# Binder mutations at the surface of a Thoeris anti-defense 2-like protein

The binder covers a patch of β-strands and neighbouring loops on its target, a Thoeris anti-defense 2-like domain-containing protein. Aliphatic side chains line the strands, with polar and charged residues around them. The binder is a 90-residue helical miniprotein that meets this surface mainly through its third and fourth helices.

Target sequence: MHINEAVKQALEVGGEIYRESAKLDCSDIYATIKPTNSYDTCILIVKAKKRNKRSSRNWNPTADDLIADDWQVIKE

Starting binder: GEEEEEEEEEEEEEEELEKIYRYLSKLITKYYEKNGKDELKEFFKKIFQKYVSKSVSENFVNQLAGMGPQEATLIIMVAIDQKEAEKRAQ

All structures and outcomes here are computed, with a predicted interface score judging each change in place of an experiment. Each round mutates the template, meaning the best binder so far, and is compared with it.

## Helix 3 and the far end of helix 4

Round 1 makes Phe60→His and Val78→Trp, and predicted binding is reduced. Phe60 lies against the target's Leu24, Asp25 and Cys26, whereas histidine only grazes that loop. Trp78 keeps target Val46 and Ala48 and reaches Ile29 and Lys53, but leaves Arg54. Either a looser fit on the loop or extra bulk over the strands could be responsible.

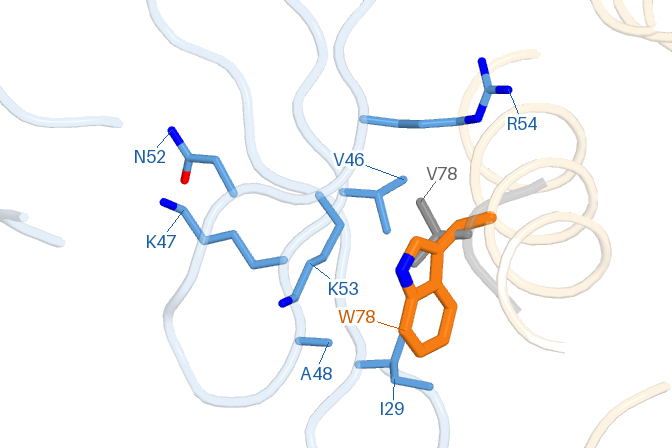
Val78→Trp near target Ile29, Val46, Ala48, Lys53 and Arg54, with the old side chain gray, the new one orange and target residues blue. Only one of the repeated predictions is pictured each time, with dashes for its possible hydrogen bonds; the text counts only contacts that most of the models share.

Round 2 pairs Glu14→Lys with Gln82→Glu, leaving predicted binding essentially unchanged. Binder position 14 has no lasting target contact with either side chain. Gln82 only brushes the target, while Glu82 rests against its Ala48, Lys50 and Asn52 and hydrogen-bonds to Asn52. The closer contact brings no evident benefit, and the template stays.

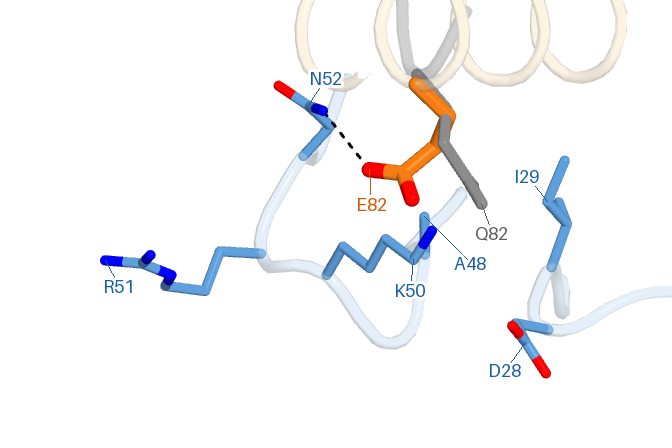
Gln82→Glu beside target Ala48, Lys50 and Asn52.

Round 3 combines Phe60→Tyr with Gln82→Glu and outperforms the template in silico. Of the target loop residues that phenylalanine covers, Tyr60 keeps only Leu24. This time Glu82 forms salt bridges with target Lys49 and Lys53 while touching Ala48. An acid plausibly suits this basic edge, but the same mutation brings neither bridges nor a gain in round 2, so it cannot take sole credit. Both mutations enter the template.

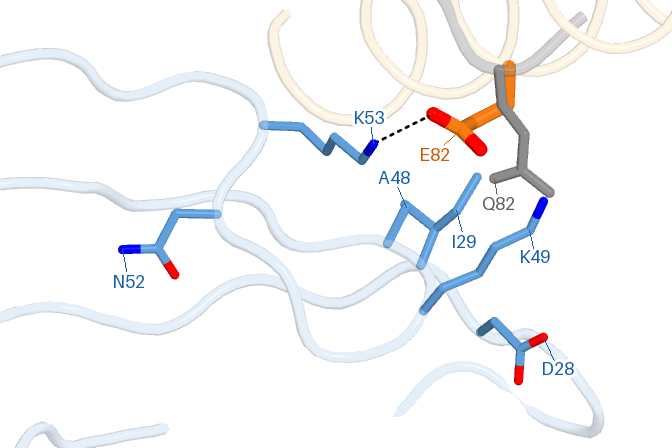
Gln82→Glu with target Ala48, Lys49 and Lys53.

## Helix 4 along the strands

Round 4 introduces Leu74→Phe and Glu82→Tyr, and the result is far inferior by the score. Leu74 sits among target Leu44, Val46, Arg54 and Ser55; phenylalanine retains these and adds Ser56. Tyr82 gives up the lysine bridges, instead touching target Ile29, Ala48 and Arg51 and hydrogen-bonding to the Asn52 backbone. Crowding and lost charge pairing may both contribute.

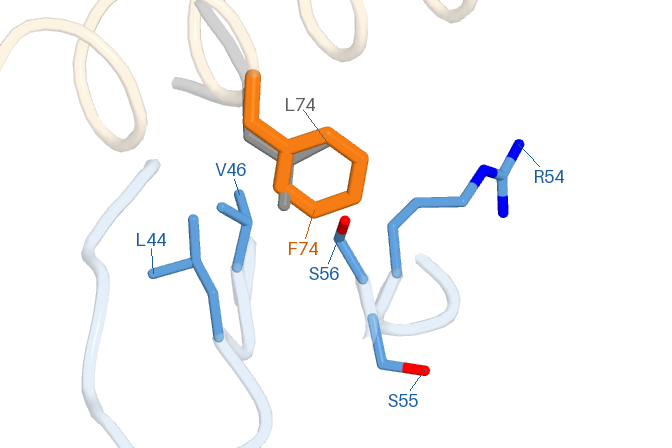
Leu74→Phe among target Leu44, Val46, Arg54, Ser55 and Ser56.

In round 5, Glu82→Asp alone reduces predicted binding. Aspartate hydrogen-bonds to target Asn52 but loses Ala48 and the bridges to Lys49 and Lys53. The charge is the same and the side chain is one methylene shorter, which suggests that reach matters here.

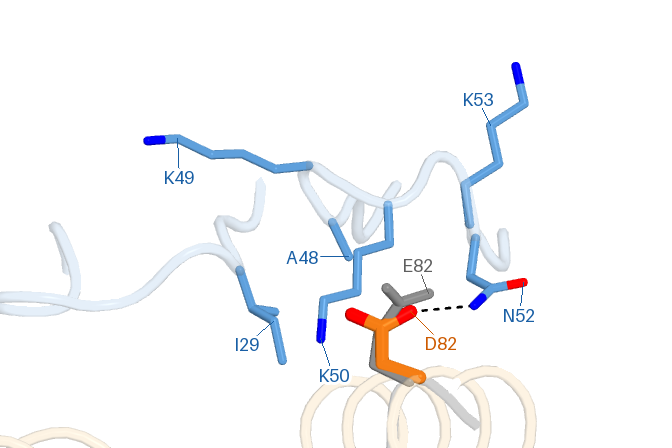
Glu82→Asp near target Ala48, Lys49, Asn52 and Lys53.

Round 6 tries Gln70→Arg with Glu82→Met and underperforms by a wide margin in silico. Gln70 hydrogen-bonds to the target backbone at Asn58 and Asn60 and leans on Trp59; arginine merely skims Ser56 through Asn58. Met82 trades the salt bridges for contact with target Asp28 and Ile29. Polar anchors thus disappear at both ends of helix 4, and their costs cannot be separated.

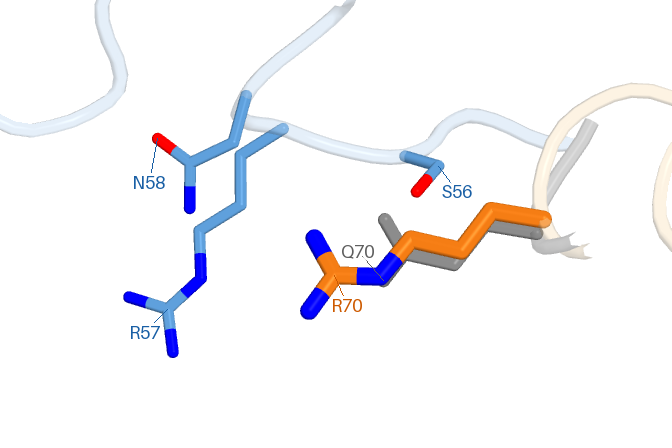
Gln70→Arg by target Ser56, Arg57 and Asn58, with the old binder superimposed on the new pose.

With Asp38→Lys and Glu71→Thr in round 7, predicted binding is improved. Glu71 hydrogen-bonds to target Trp59 but lies close to the like-charged Asp65. Threonine sheds both interactions and stays against target Leu44. Binder position 38 has no steady contact before or after, although its neighbour Lys37 gains a salt bridge to target Asp64. Less negative charge near these target acids is a plausible benefit of either mutation. Both are carried forward.

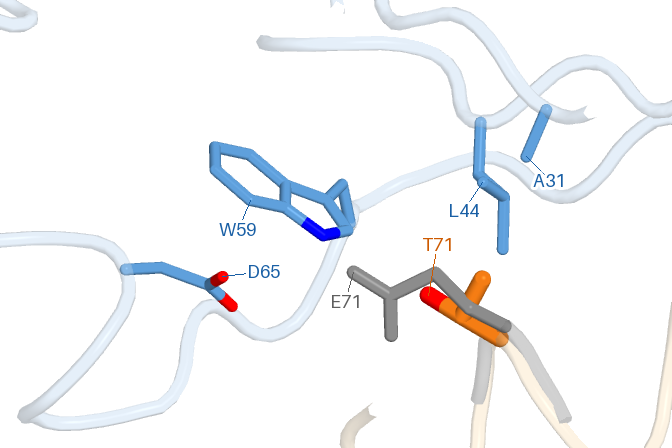
Glu71→Thr with target Ala31, Leu44, Trp59 and Asp65.

## The target's Leu24 loop and the adjoining nonpolar patch

Round 8 makes Tyr60→Gln, which is superior by the score. Tyrosine touches target Leu24 and Ser27, while glutamine lies along Leu24 and Asp25 and hydrogen-bonds to the Asp25 backbone. Binder Phe48 and Leu64 also close onto target Leu24. The slimmer amide probably satisfies the exposed backbone while letting its neighbours surround the leucine. Gln60 joins the template.

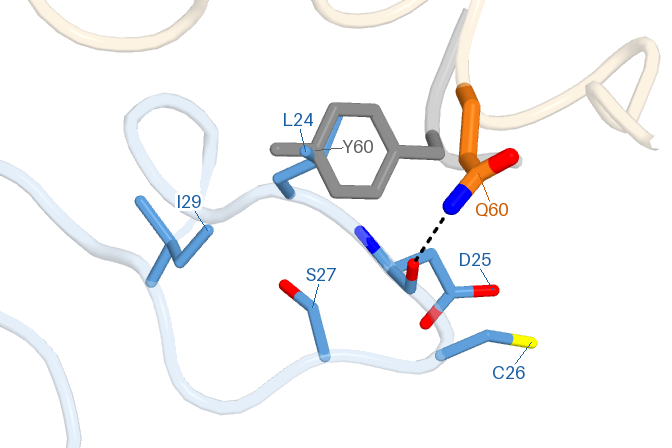
Tyr60→Gln against target Leu24, Asp25, Cys26 and Ser27.

Round 9 tests Leu74→Phe by itself, and predicted binding is sharply reduced. The ring again keeps leucine's partners and adds target Ser56, but binder Gln60, Gln70 and Val78 lose packing against target Asp25, Asn60 and Lys53, respectively. A larger residue here seems to unsettle the fit across the interface, which could also explain much of round 4.

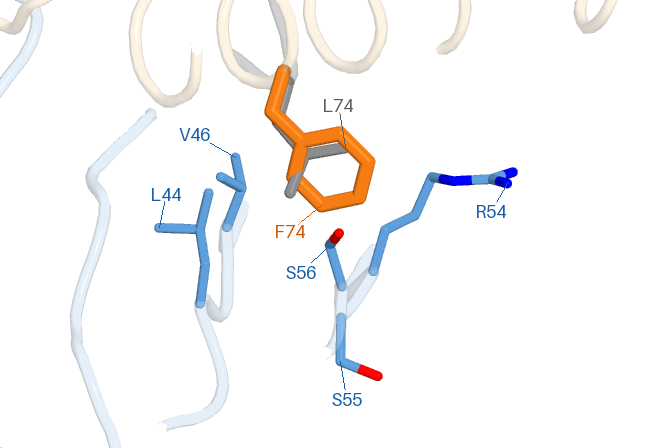
Leu74→Phe over target Leu44, Val46 and Arg54 through Ser56.

Leu64→Trp, in round 10, underperforms heavily in silico. Leucine rests on target Leu24, whereas tryptophan makes only glancing contact with Ser27. Binder Phe48 also leaves target Leu24, and binder Gln60 loses its hydrogen bond to the loop backbone. The indole is probably too large for the arrangement formed in round 8.

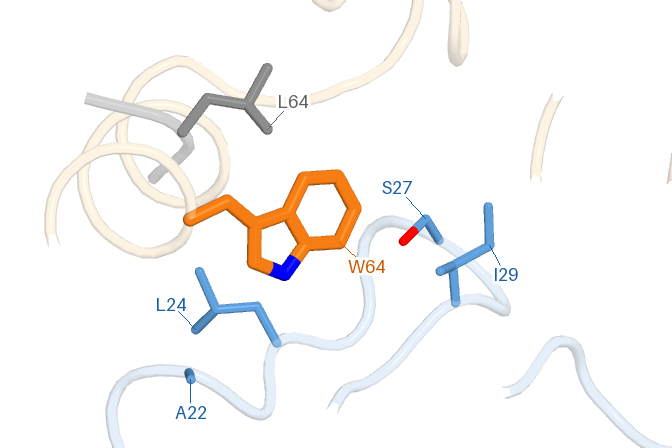
Leu64→Trp near target Ala22, Leu24, Ser27 and Ile29.

Round 11 makes Ala79→Trp and is markedly inferior by the score. Alanine scarcely reaches target Ile29, and tryptophan lies against it. Elsewhere, binder Glu18 loses a salt bridge to target Arg54, binder Asn59 loses a hydrogen bond to target Asp25, and binder Phe48 parts from target Leu24. Filling this space appears to shift the binder off other contacts.

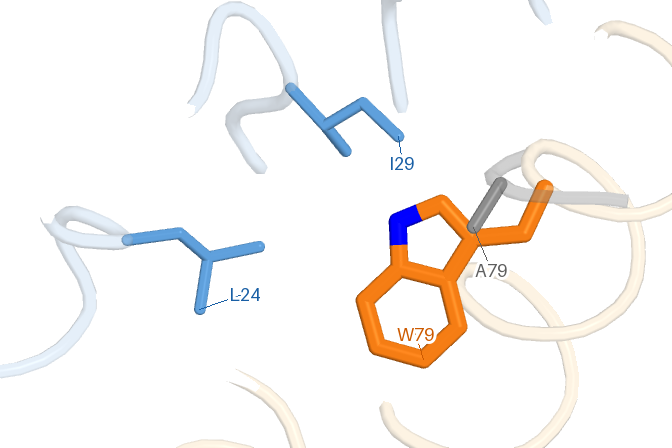
Ala79→Trp beside target Leu24 and Ile29.

## The target's basic edge, from Lys49 to Arg54

Round 12 brings Val78→Ile and Glu82→Tyr, and predicted binding is greatly reduced. Isoleucine keeps valine's contacts with target Ile29, Val46, Lys53 and Arg54 and adds Ala48 and Asn52. Tyr82 hydrogen-bonds to target Lys49 but cannot form glutamate's salt bridges. The missing charge is a reasonable suspect, though added bulk at binder position 78 may also count.

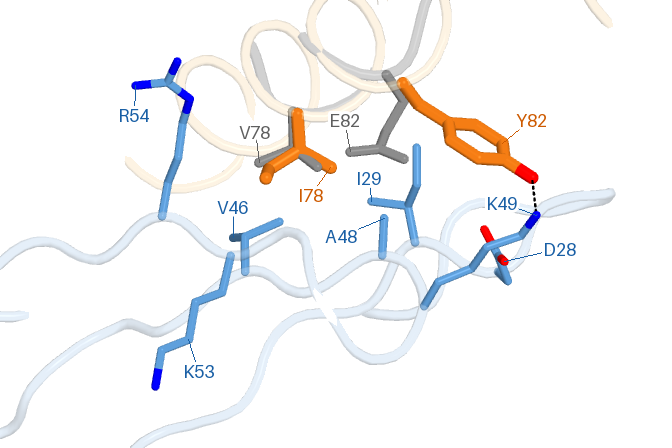
Val78→Ile and Glu82→Tyr with target Ile29, Val46, Ala48, Lys49, Lys53 and Arg54.

In round 13, Leu74→Lys with Glu82→Asp underperforms in silico. Lysine still touches target Leu44 and Val46 but exchanges Arg54 and Ser55 for Ser56, bringing a charge near nonpolar side chains. Asp82 bridges to target Arg51 in place of the lysines and sits near the acidic Asp28. Aspartate is already unfavorable alone in round 5, so the effect of Lys74 remains uncertain.

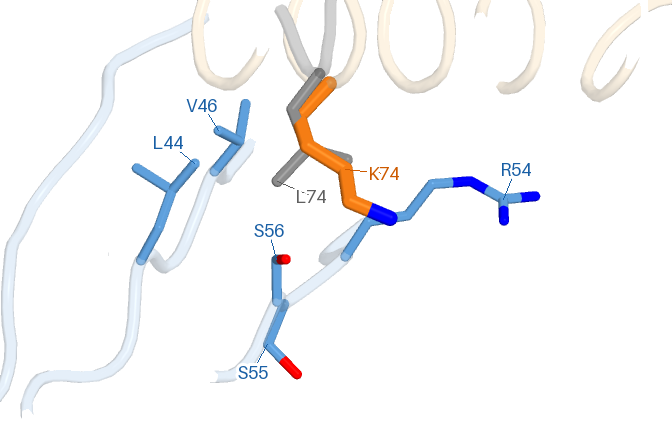
Leu74→Lys among target Leu44, Val46, Arg54, Ser55 and Ser56.

Round 14 joins Lys37→Tyr to Glu82→Ile, a combination inferior by the score. Tyr37 loses lysine's bridge to target Asp64 and finds no stable replacement. Ile82 contacts target Ile29, Ala48 and Asn52 in place of the pairing with Lys49 and Lys53. Nonpolar contact apparently fails to make up for the charge pairs lost at the two sites.

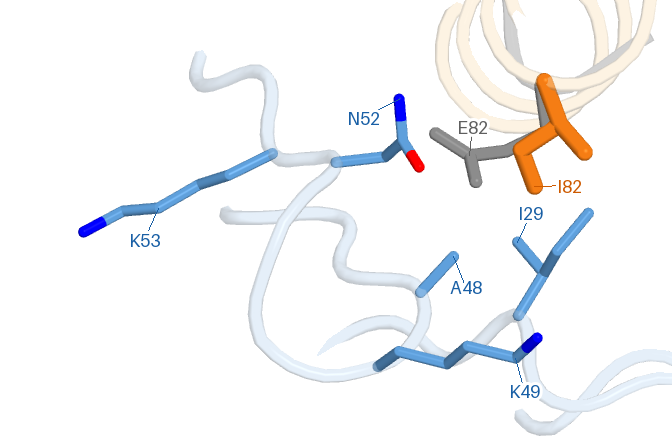
Glu82→Ile near target Ile29, Ala48, Lys49, Asn52 and Lys53.

Round 15 applies Ile75→Met and Met77→Glu, reducing predicted binding. Met75 retains isoleucine's contacts with target Leu24, Ile29 and Val46 and adds Tyr30. Glu77 stays against target Arg54 and gains a salt bridge to it. Binder Gln63 loses its packing against target Asp25, but the contacts offer no clear explanation for the decline.

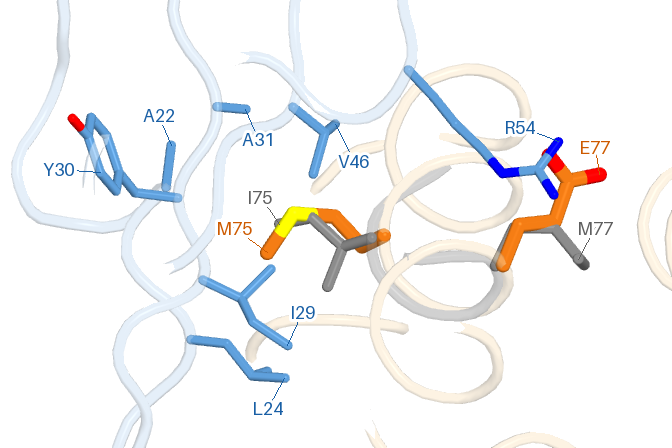
Ile75→Met and Met77→Glu with target Leu24, Ile29, Tyr30, Val46 and Arg54.

## Helix 3 beside the target's Ala22

Gln63→Leu and Val78→Thr, in round 16, are far inferior by the score. Gln63 hydrogen-bonds to the target backbone at Lys23 and Asp25; leucine cannot, and simply touches Ala22 and Leu24. Threonine resembles valine in size but is more polar, and keeps only target Val46. Lost backbone bonding and thinner coverage of the strands are both credible causes.

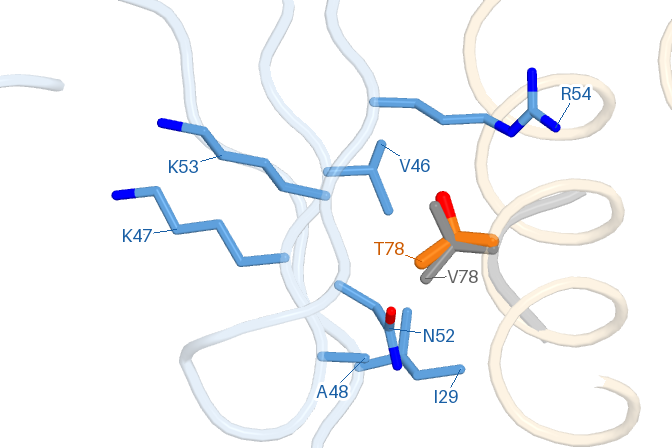
Val78→Thr near target Ile29, Val46, Lys53 and Arg54.

Round 17 makes Lys37→Met and Met67→Ser, and predicted binding is strongly reduced. Met37 forfeits the bridge to target Asp64. Ser67 loses methionine's contact with target Ala22 and only brushes Thr62. Binder Glu18, Phe48 and Asn59 also lose contacts, suggesting a wider shift that cannot be assigned to either mutation.

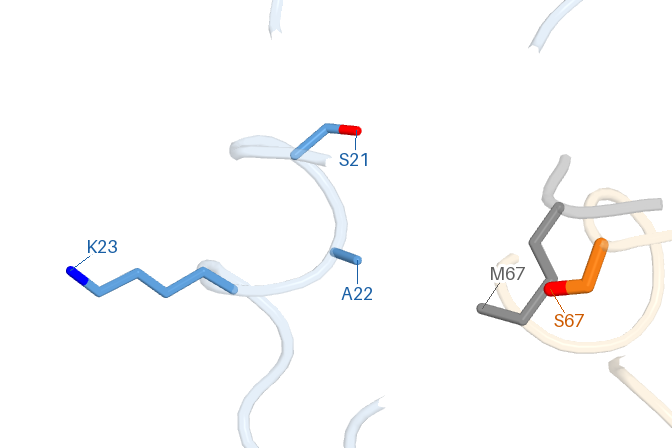
Met67→Ser beside target Ser21, Ala22 and Lys23.

## The interface as a whole

The best design is the template from round 8, carrying Asp38→Lys, Phe60→Gln (by way of tyrosine), Glu71→Thr and Gln82→Glu. It far outperforms the starting binder in silico, and its interface is predicted with confidence.

Final binder: GEEEEEEEEEEEEEEELEKIYRYLSKLITKYYEKNGKKELKEFFKKIFQKYVSKSVSENQVNQLAGMGPQTATLIIMVAIDEKEAEKRAQ

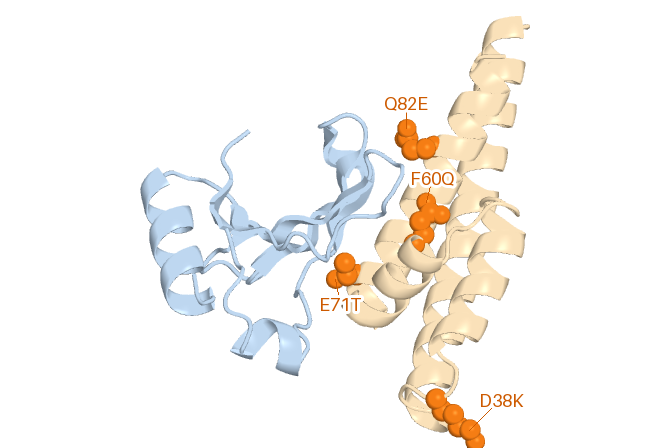
The final complex, with the target pale blue, the binder pale orange and side chains that differ from the start as orange spheres.

Over the target's Ile29, Leu44 and Val46, the predictions favor modest aliphatic side chains, as in binder Leu74, Ile75 and Val78, with a small Ala79 alongside. At the target's Leu24 loop, they favor nonpolar packing from binder Phe48, Leu64 and Met67, together with Gln60 and Gln63, whose amides bond to the loop backbone. Binder Gln70 serves a similar role at target Asn58 and Asn60.

Around the rim, the favored design matches charges. Binder Glu82 is long enough to reach target Lys49 and Lys53, while binder Glu18 and Asp81 pair with target Arg54. Near the target's Asp64 and Asp65, the binder offers a basic Lys37 and a neutral Thr71.

The clearest changes to avoid are large aromatics at binder positions 64, 74 and 79 and a shortened acid at 82. Paired mutations also argue, less directly, against uncharged residues at 37 and 82 and against replacing the glutamines at 63 and 70. In these models, a bigger side chain that touches more of the target often costs contacts elsewhere.